# Mutating a helical minibinder against a DUF6378 domain-containing protein

The only tryptophan in the target, a DUF6378 domain-containing protein, sat at one end of a largely helical site with a hydrophobic middle and charged edges. A 72-residue minibinder lay across it with two helices. All structures and binding outcomes here were computed rather than measured.

Target sequence: MSSKPLRDCCQTLDFLPHRDNCMTNKLEETMEERGNAYGEFSDIAELSQELKKMVFERDARSYSGSQMNATQREAVEMILHKIARAAVGDADHADNWHDIQGYAKLVEDRL

Starting binder: MVDESELDPDDLDTLRRFRAVLDQIKRVRAANGSPGSARALAEALDQVARLFARLLVRRRRAERAAAERDGS

In silico complex, binder last:
Amino acid sequence: MSSKPLRDCCQTLDFLPHRDNCMTNKLEETMEERGNAYGEFSDIAELSQELKKMVFERDARSYSGSQMNATQREAVEMILHKIARAAVGDADHADNWHDIQGYAKLVEDRL
Amino acid sequence: MVDESELDPDDLDTLRRFRAVLDQIKRVRAANGSPGSARALAEALDQVARLFARLLVRRRRAERAAAERDGS
């Protein structure tokens, strides 16, 4: 766990603004060092991991027979990662949104 | 059809927090993206929010069904 506190209301890391300024503030204020490839990946990874925690932590505490299967988990992980990339990285990459919709439909059709 | 009334308060709180993050992303990209890109994003994120709600409801239904098998 990071030594920095997590924000109470949205469970985001403190380098991410909470819900009013989450990804916009970080992206628009991308400075010298935080805008390089290593900083961007780190921000993507942090957001991706927070989203996975929201979704999977509750599933992991569920009755074991009700937990998501491997196909569902993999598809949801792909969705959450692409959301994180789109929020932090290149917003104009249209394929991300098509991919997200495709994975979501795949899971929905198998529910 | 998703029936969120089946969710307990902890699941409703988690769903609310998840939606709040997605809503912030939509606002950011509406301010910074092309109109077409912003619409596509909003549609995709709305679909994801509905999917998460459906997954939570499915979990509760599966637990209820398992309990009924155990009790019969």
């Amino acid at each position: 766990m990071s030594s920095k506190p997590l924000r109470d209301c949205c469970q985001t890391l403190d380098f991410l603004p909470h819900r009013d300024n989450c990804m916009t503030n970080k992206l628009e204020e991308t400075m010298e060092e935080r805008g390089n490839a290593y900083g961007e990946f780190s921000d993507i990874a942090e957001l991706s991991q927070e989203l996975k925690k929201m979704v999977f932590e509750r599933d992991a505490r569920s009755y074991s027979g009700s937990q998501m299967n491997a196909t569902q988990r993999e598809a949801v992980e792909m969705i959450l990662h692409k959301i994180a990339r789109a929020a932090v990285g290149d917003a104009d990459h249209a394929d991300n949104w098509h991919d997200i919709q495709g994975y979501a439909k795949l899971v929905e059709d198998r529910l | 059809m998703v029936d969120e009334s089946e969710l307990d308060p902890d699941d409703l709180d988690t769903l609310r927090r998840f939606r709040a993050v997605l809503d912030q992303i939509k606002r950011v990209r509406a301010a910074n993206g092309s109109p077409g890109s912003a619409r596509a994003l909003a549609e995709a994120l709305d679909q994801v929010a509905r999917l998460f709600a459906r997954l939570l409801v499915r979990r509760r239904r599966a637990e209820r069904a398992a309990a009924e098998r155990d009790g019969s």

Each candidate was made from the baseline, meaning the best design up to that point.

## N32D, S37F and R59P

Binder Asn32 had no steady partner, Ser37 grazed target Ala91 and Trp97, and Arg59 rested on target Ser62. Predicted binding was far weaker than for the starting design, and no reliable complex emerged. Proline probably disrupted helix 2, though its effect was not isolated.

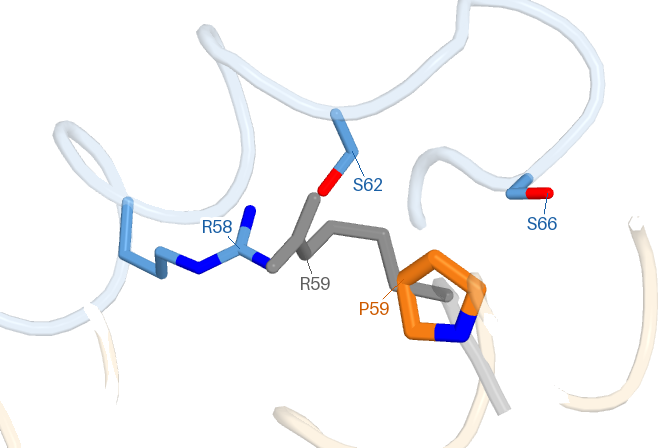
R59P near target Arg58, Ser62 and Ser66, with the old side chain gray, the new one orange and target residues blue. The close-ups each come from a single predicted structure, whose polar contacts are dashed; the text counts only contacts that most of the models share.

## D11E and Q24N

Binder Asp11 formed a salt bridge with target Arg58, while Gln24 had no regular contact. In this variant, modelled binding was weaker than in the baseline. Glu11 kept the bridge, Asn24 met target Leu16, and new salt bridges formed elsewhere. However, binder Leu22 left target Ile83 and binder Arg60 approached the like-charged target Arg58, which may have outweighed those gains.

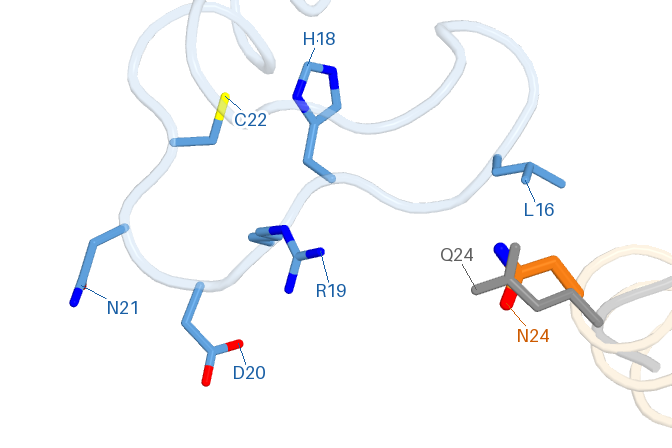
Q24N beside target Leu16 and His18 through Cys22.

## Q24Y, L45E and V48E

Binder Gln24 lacked a steady partner, Leu45 touched target Ile83, and Val48 touched target Ile79 and Ile83. After these mutations, a large loss in affinity was predicted. The binder had no dependable placement, plausibly because burying two carboxylates against isoleucines is costly.

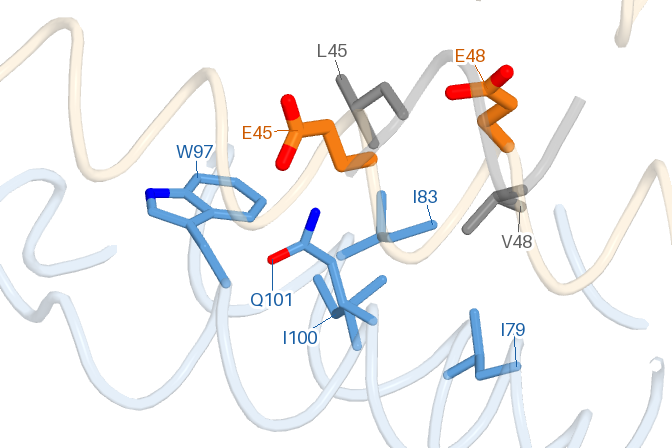
V48E and L45E laid onto the earlier pose, near target Ile79, Ile83 and Trp97.

## D10E and Q47R

Binder Asp10 only brushed target Arg58. Gln47 lay against target Gln101 and Ala104, hydrogen bonding to the former's backbone. Modelling suggested that the binder gained a great deal of affinity, and both mutations were carried forward.

Glu10 formed a salt bridge with target Arg61. Arg47 formed one with target Glu108 while still hydrogen bonding to Gln101 and touching Ala104. Binder Arg59 and Glu63 also paired with target Asp59 and Arg58, respectively. The longer side chains probably reached complementary charges at the edges, although neither could be credited alone.

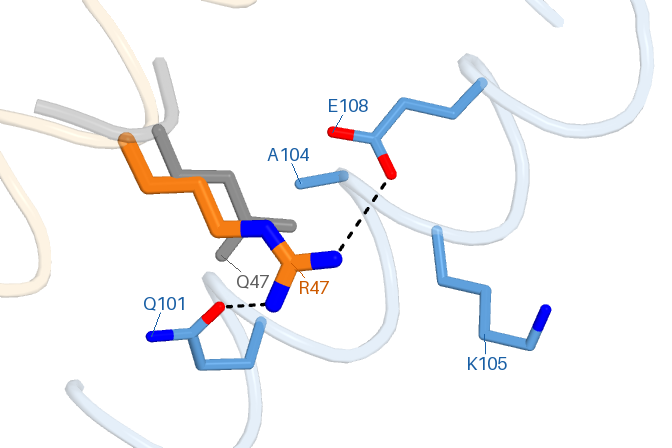
Q47R among target Gln101, Ala104, Lys105 and Glu108.

## R17K and I25R

Binder Arg17 skimmed target Met54, and Ile25 sat against target Ala87. The predicted interaction suffered badly, leaving no trustworthy arrangement. Lysine preserved the charge at 17, so the likelier problem was a long, charged arginine at a small nonpolar contact.

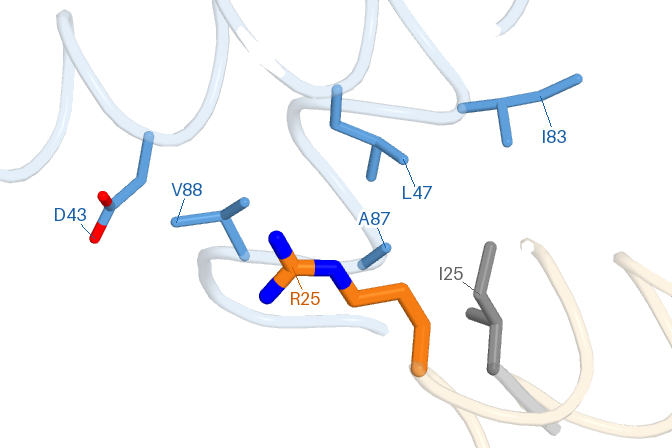
I25R near target Ile83, Ala87 and Val88.

## R29F and R47E

Binder Arg29 hydrogen bonded to the target backbone from Ala86 through Gly89 and touched Met31 and Ala91, despite the nearby positive charge of target Arg34. Binder Arg47 engaged target Gln101, Ala104 and Glu108. Against the baseline, this candidate was computed to be far weaker, and its position was unresolved. Phenylalanine cannot donate those hydrogen bonds, and glutamate would be expected to repel Glu108.

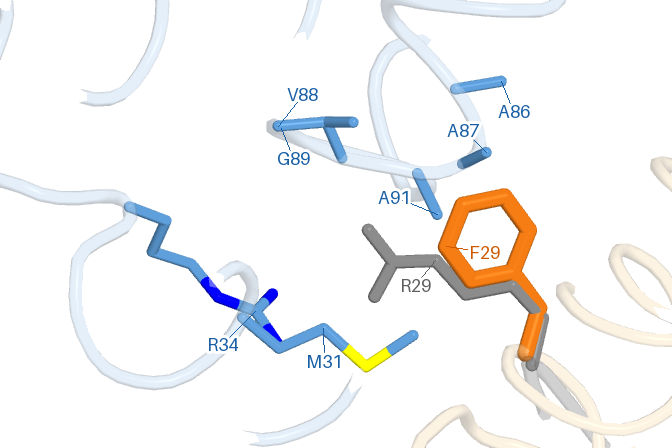
R29F laid onto the earlier pose, near target Met31 and Ala86 through Gly89.

## F18L, A20S and R29Y

Binder Phe18 nestled among target Leu51, Met54, Val55 and Leu80. Ala20 had no lasting contact, and Arg29 held the target backbone around Ala87. Predicted binding in this variant was much weaker, with no credible complex. A less filled hydrophobic patch and the loss of arginine's several hydrogen bond donors were both plausible causes.

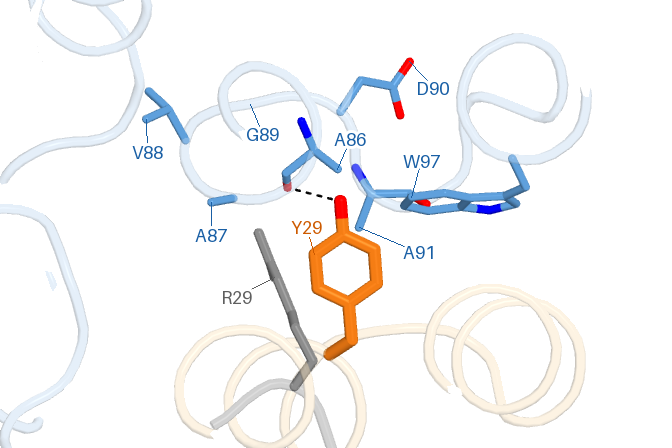
R29Y beside target Ala86 through Ala91 and Trp97.

## L22V and E63L

Binder Leu22 touched target Ile83, while Glu63 paired with target Arg58 and hydrogen bonded to Ser62. After the mutations, expected affinity fell sharply. No reliable contacts could be read, but valine has less reach than leucine, and leucine could replace neither of glutamate's polar interactions.

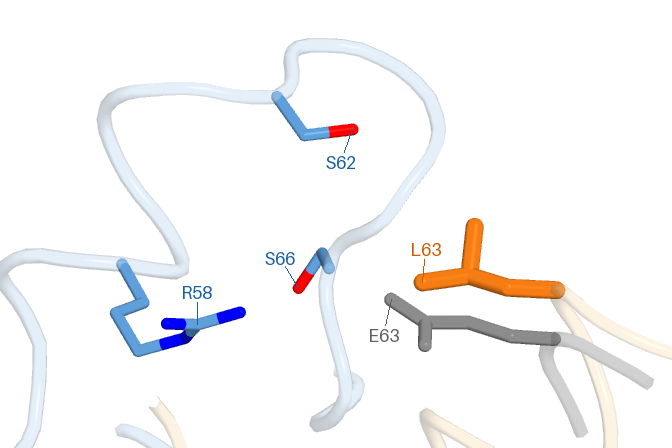
E63L near target Arg58, Ser62 and Ser66.

## A40V, F52H and R59K

Binder Ala40 touched target Trp97, and Phe52 touched target Val55. Binder Arg59 lay along target Arg58 and Ser66 and formed a salt bridge with Asp59. Modelling suggested a large loss of affinity and gave no convincing placement. Polar histidine on a hydrophobic surface was a reasonable suspect, though the other mutations could have contributed.

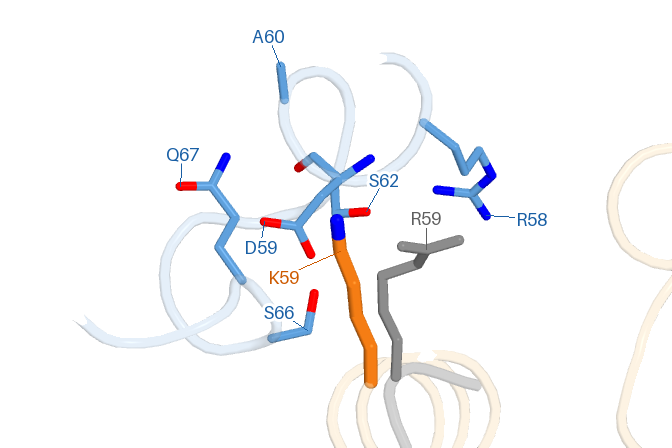
R59K laid onto the earlier pose, near target Arg58, Asp59 and Ser66.

## T14S and L51I

Binder Thr14 contacted target Met54, and binder Leu51 contacted target Ala104 and Val107. The computed interaction suffered greatly, and the binder shifted. Ser14 only grazed target Arg58, while Ile51 touched Ala104 and Glu108. Binder Arg59 and Glu63 lost their salt bridges, and Arg29 lost its bond to target Gly89. Removing one methyl group and moving a branch point apparently sufficed to disturb distant contacts.

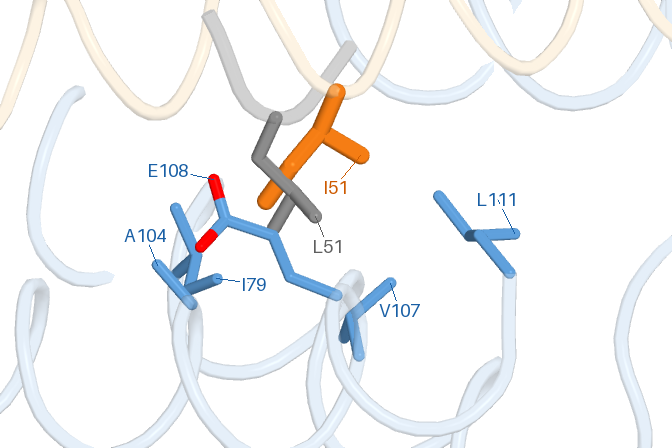
L51I among target Ala104, Val107 and Glu108.

## E10K and L55A

Binder Glu10 paired with target Arg61, and Leu55 lay against target Met68 and Val107. Relative to the baseline, predicted binding was far weaker, with no settled docking. The charge reversal probably introduced repulsion, while alanine would have covered less hydrophobic surface.

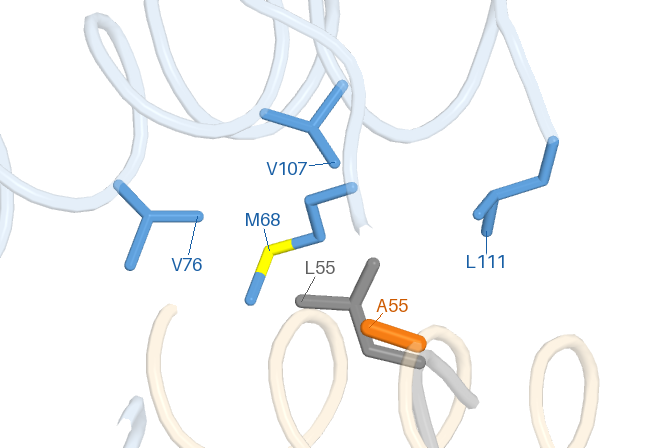
L55A laid onto the earlier pose, near target Met68, Val76 and Val107.

## V48A and R54I

Binder Val48 rested on target Ile79 and Ile83, and Arg54 on target Leu111. In this variant, the modelled association was much weaker and its geometry uncertain. Alanine may have left a central gap, and isoleucine may have lacked the reach to meet Leu111.

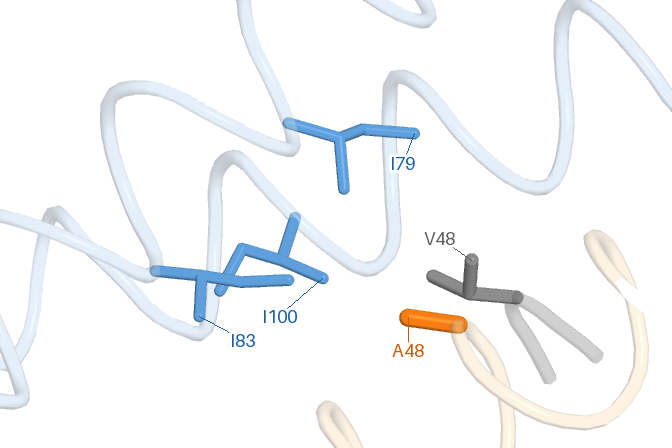
V48A facing target Ile79, Ile83 and Ile100.

## D8E, L22F and E63N

Binder Asp8 had marginal contact with target Arg58, Leu22 touched target Ile83, and Glu63 engaged target Arg58 and Ser62. After these mutations, predicted affinity dropped steeply and no dependable complex remained. Glu63 had again lost its charge, but Leu22 had again changed with it, so the two effects could not be separated.

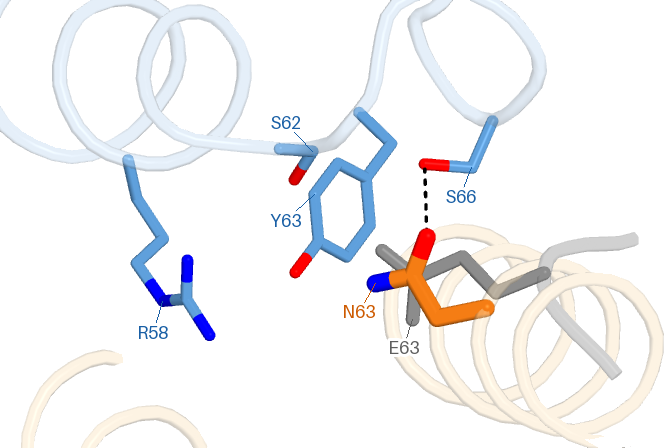
E63N near target Arg58, Ser62, Tyr63 and Ser66.

## R29Y, R47A and L51F

Binder Arg29 bonded to the target backbone around Ala87, Arg47 engaged target Gln101 and Glu108, and binder Leu51 covered target Ala104 and Val107. Modelling indicated that the binder lost much of its affinity, and it could not be placed reliably. Removing both arginines probably cost two polar anchors, and phenylalanine may have added crowding.

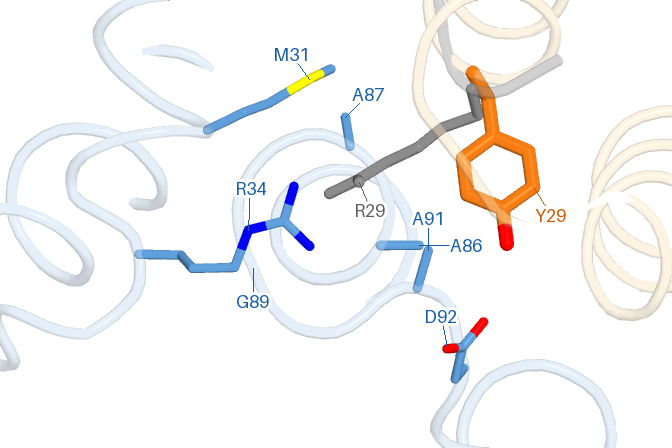
R29Y laid onto the earlier pose, near target Met31, Ala87 and Gly89.

## V28I, G33A and A44S

Binder Val28 touched target Met31, the loop residue Gly33 had no steady partner, and Ala44 touched target Trp97 and Ile100. The predicted interaction benefited, and all three mutations joined the baseline.

Ile28 reached target Glu28 as well as Met31, and Ala33 brushed target Ala91 and Asp92. Ser44 hydrogen bonded to target Gln101 and the Trp97 backbone. Each mutation added just one heavy atom, which likely extended the fit without crowding it, but their individual shares were unknown.

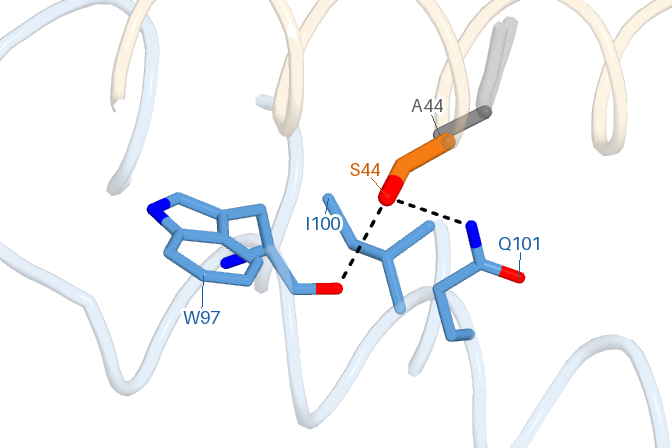
A44S beside target Trp97, Ile100 and Gln101.

## F18Y and S37V

Binder Phe18 contacted target Leu51, Met54, Val55 and Leu80, while Ser37 now hydrogen bonded to target Asp92. Compared with the baseline, computed binding was far weaker. Tyr18 kept only Met54 and Val55, Val37 touched Asp92 without the hydrogen bond, and binder Ile28 and Arg29 left target Met31. The pair seemed to add a hydroxyl in nonpolar surroundings while removing one that had a partner.

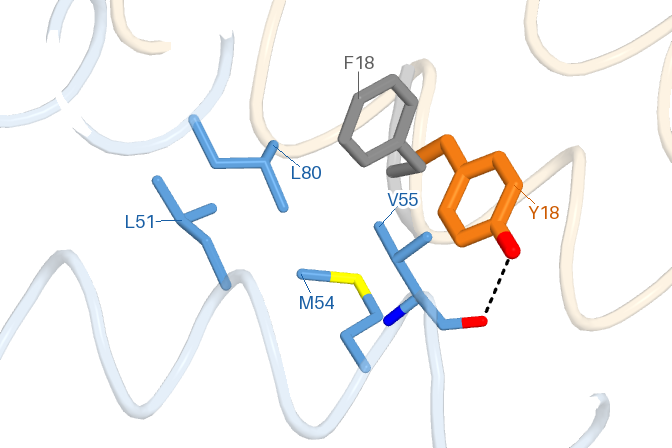
F18Y among target Leu51, Met54, Val55 and Leu80.

## L51K, R58S and A62Y

Binder Leu51 lay against target Ala104, Val107 and Glu108. Binder Arg58 bonded to the backbone of target Ser66, a residue that binder Ala62 also touched. In this variant, expected binding was much weaker, with no clear binding mode. A partly buried lysine, a lost hydrogen bond or an oversized tyrosine could each have been responsible.

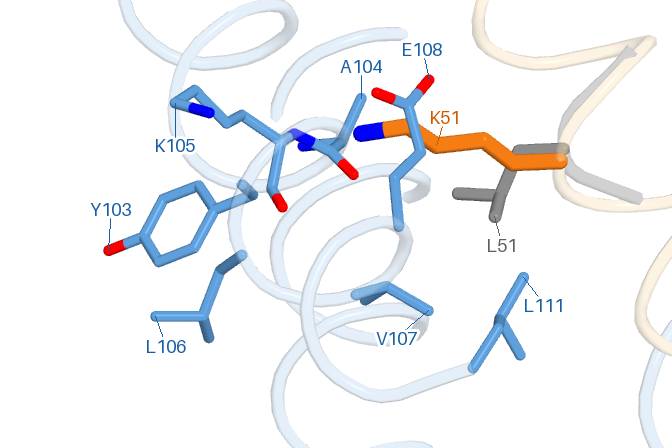
L51K laid onto the earlier pose, near target Ala104, Val107 and Glu108.

## A40L and L41A

Binder Ala40 rested on target Trp97, while Leu41 by now only skimmed target Ala86 and Trp97. After the swap, the binder showed a predicted gain in affinity, and both mutations were kept.

Leu40 spanned target Ala94, Trp97 and His98. Binder Ala41, Ser44 and Leu45 all lay against Trp97, although Ser44 left target Ile100. Moving the bulk by one position apparently let helix 2 fit more closely around the indole ring.

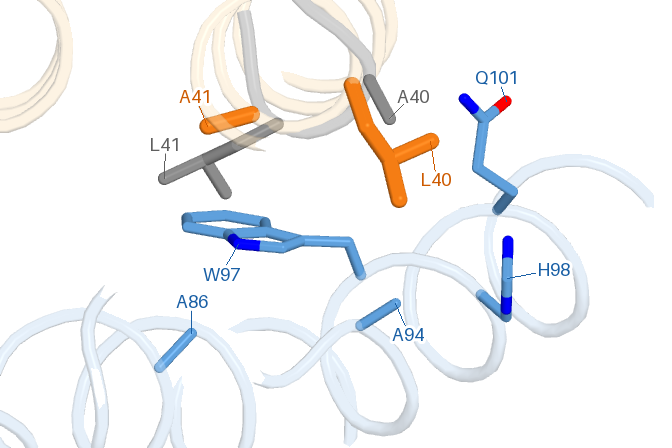
A40L and L41A near target Ala94, Trp97 and His98.

## E10T, A33L and S34Y

Binder Glu10 formed salt bridges with target Arg58 and Arg61, Ala33 touched target Ala91, and Ser34 hydrogen bonded to target Asp92. Modelling suggested that the binder lost affinity. Thr10 had no steady partner and Tyr34 hardly reached Asp92, while Leu33 touched both Ala91 and Asp92. The lost polar contacts probably outweighed that packing and a new bridge from binder Asp11 to target Arg58.

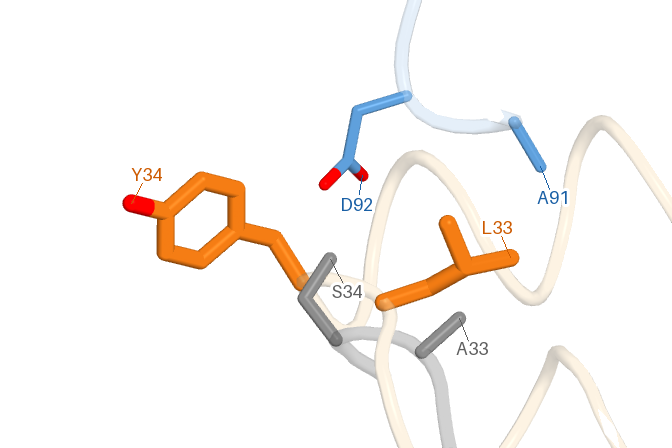
A33L and S34Y beside target Ala91 and Asp92.

## What the predictions favored

The best design was the A40L and L41A candidate, which also carried D10E, Q47R, V28I, G33A and A44S. It was predicted to bind far better than the start, with a confidently modelled interface.

Final binder: MVDESELDPEDLDTLRRFRAVLDQIKRIRAANASPGSARLAAESLDRVARLFARLLVRRRRAERAAAERDGS

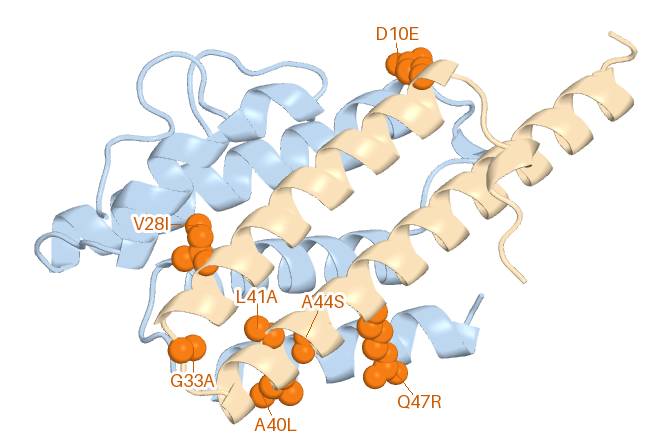
The final complex, with the target pale blue, the binder pale orange and side chains that differ from the start as orange spheres.

In the middle of the site, the predictions favored well-fitted hydrophobic side chains. Binder Phe18 and Phe52 lay around target Val55, Leu45 and Val48 on target Ile83, and binder Leu51 on target Ala104 and Val107. Around target Trp97, they favored leucine at binder position 40, alanine at 41 and a small hydrogen bonding serine at 44.

At the edges, they favored long, complementary charged side chains: binder Glu10 and Glu63 toward the target arginines, Arg47 toward target Glu108, and Arg59 toward target Asp59. Near the binder loop, the preferred arrangement had Ile28 on target Met31, Arg29 donating hydrogen bonds to the target backbone, and Ser34 and Ser37 bonding to target Asp92.

The predictions disfavored candidates that put charged or polar groups in the hydrophobic middle, shrank or reshaped its side chains, removed the polar anchors, or placed proline in helix 2. Because every candidate combined mutations, these preferences were inferred from groups of changes rather than established one position at a time.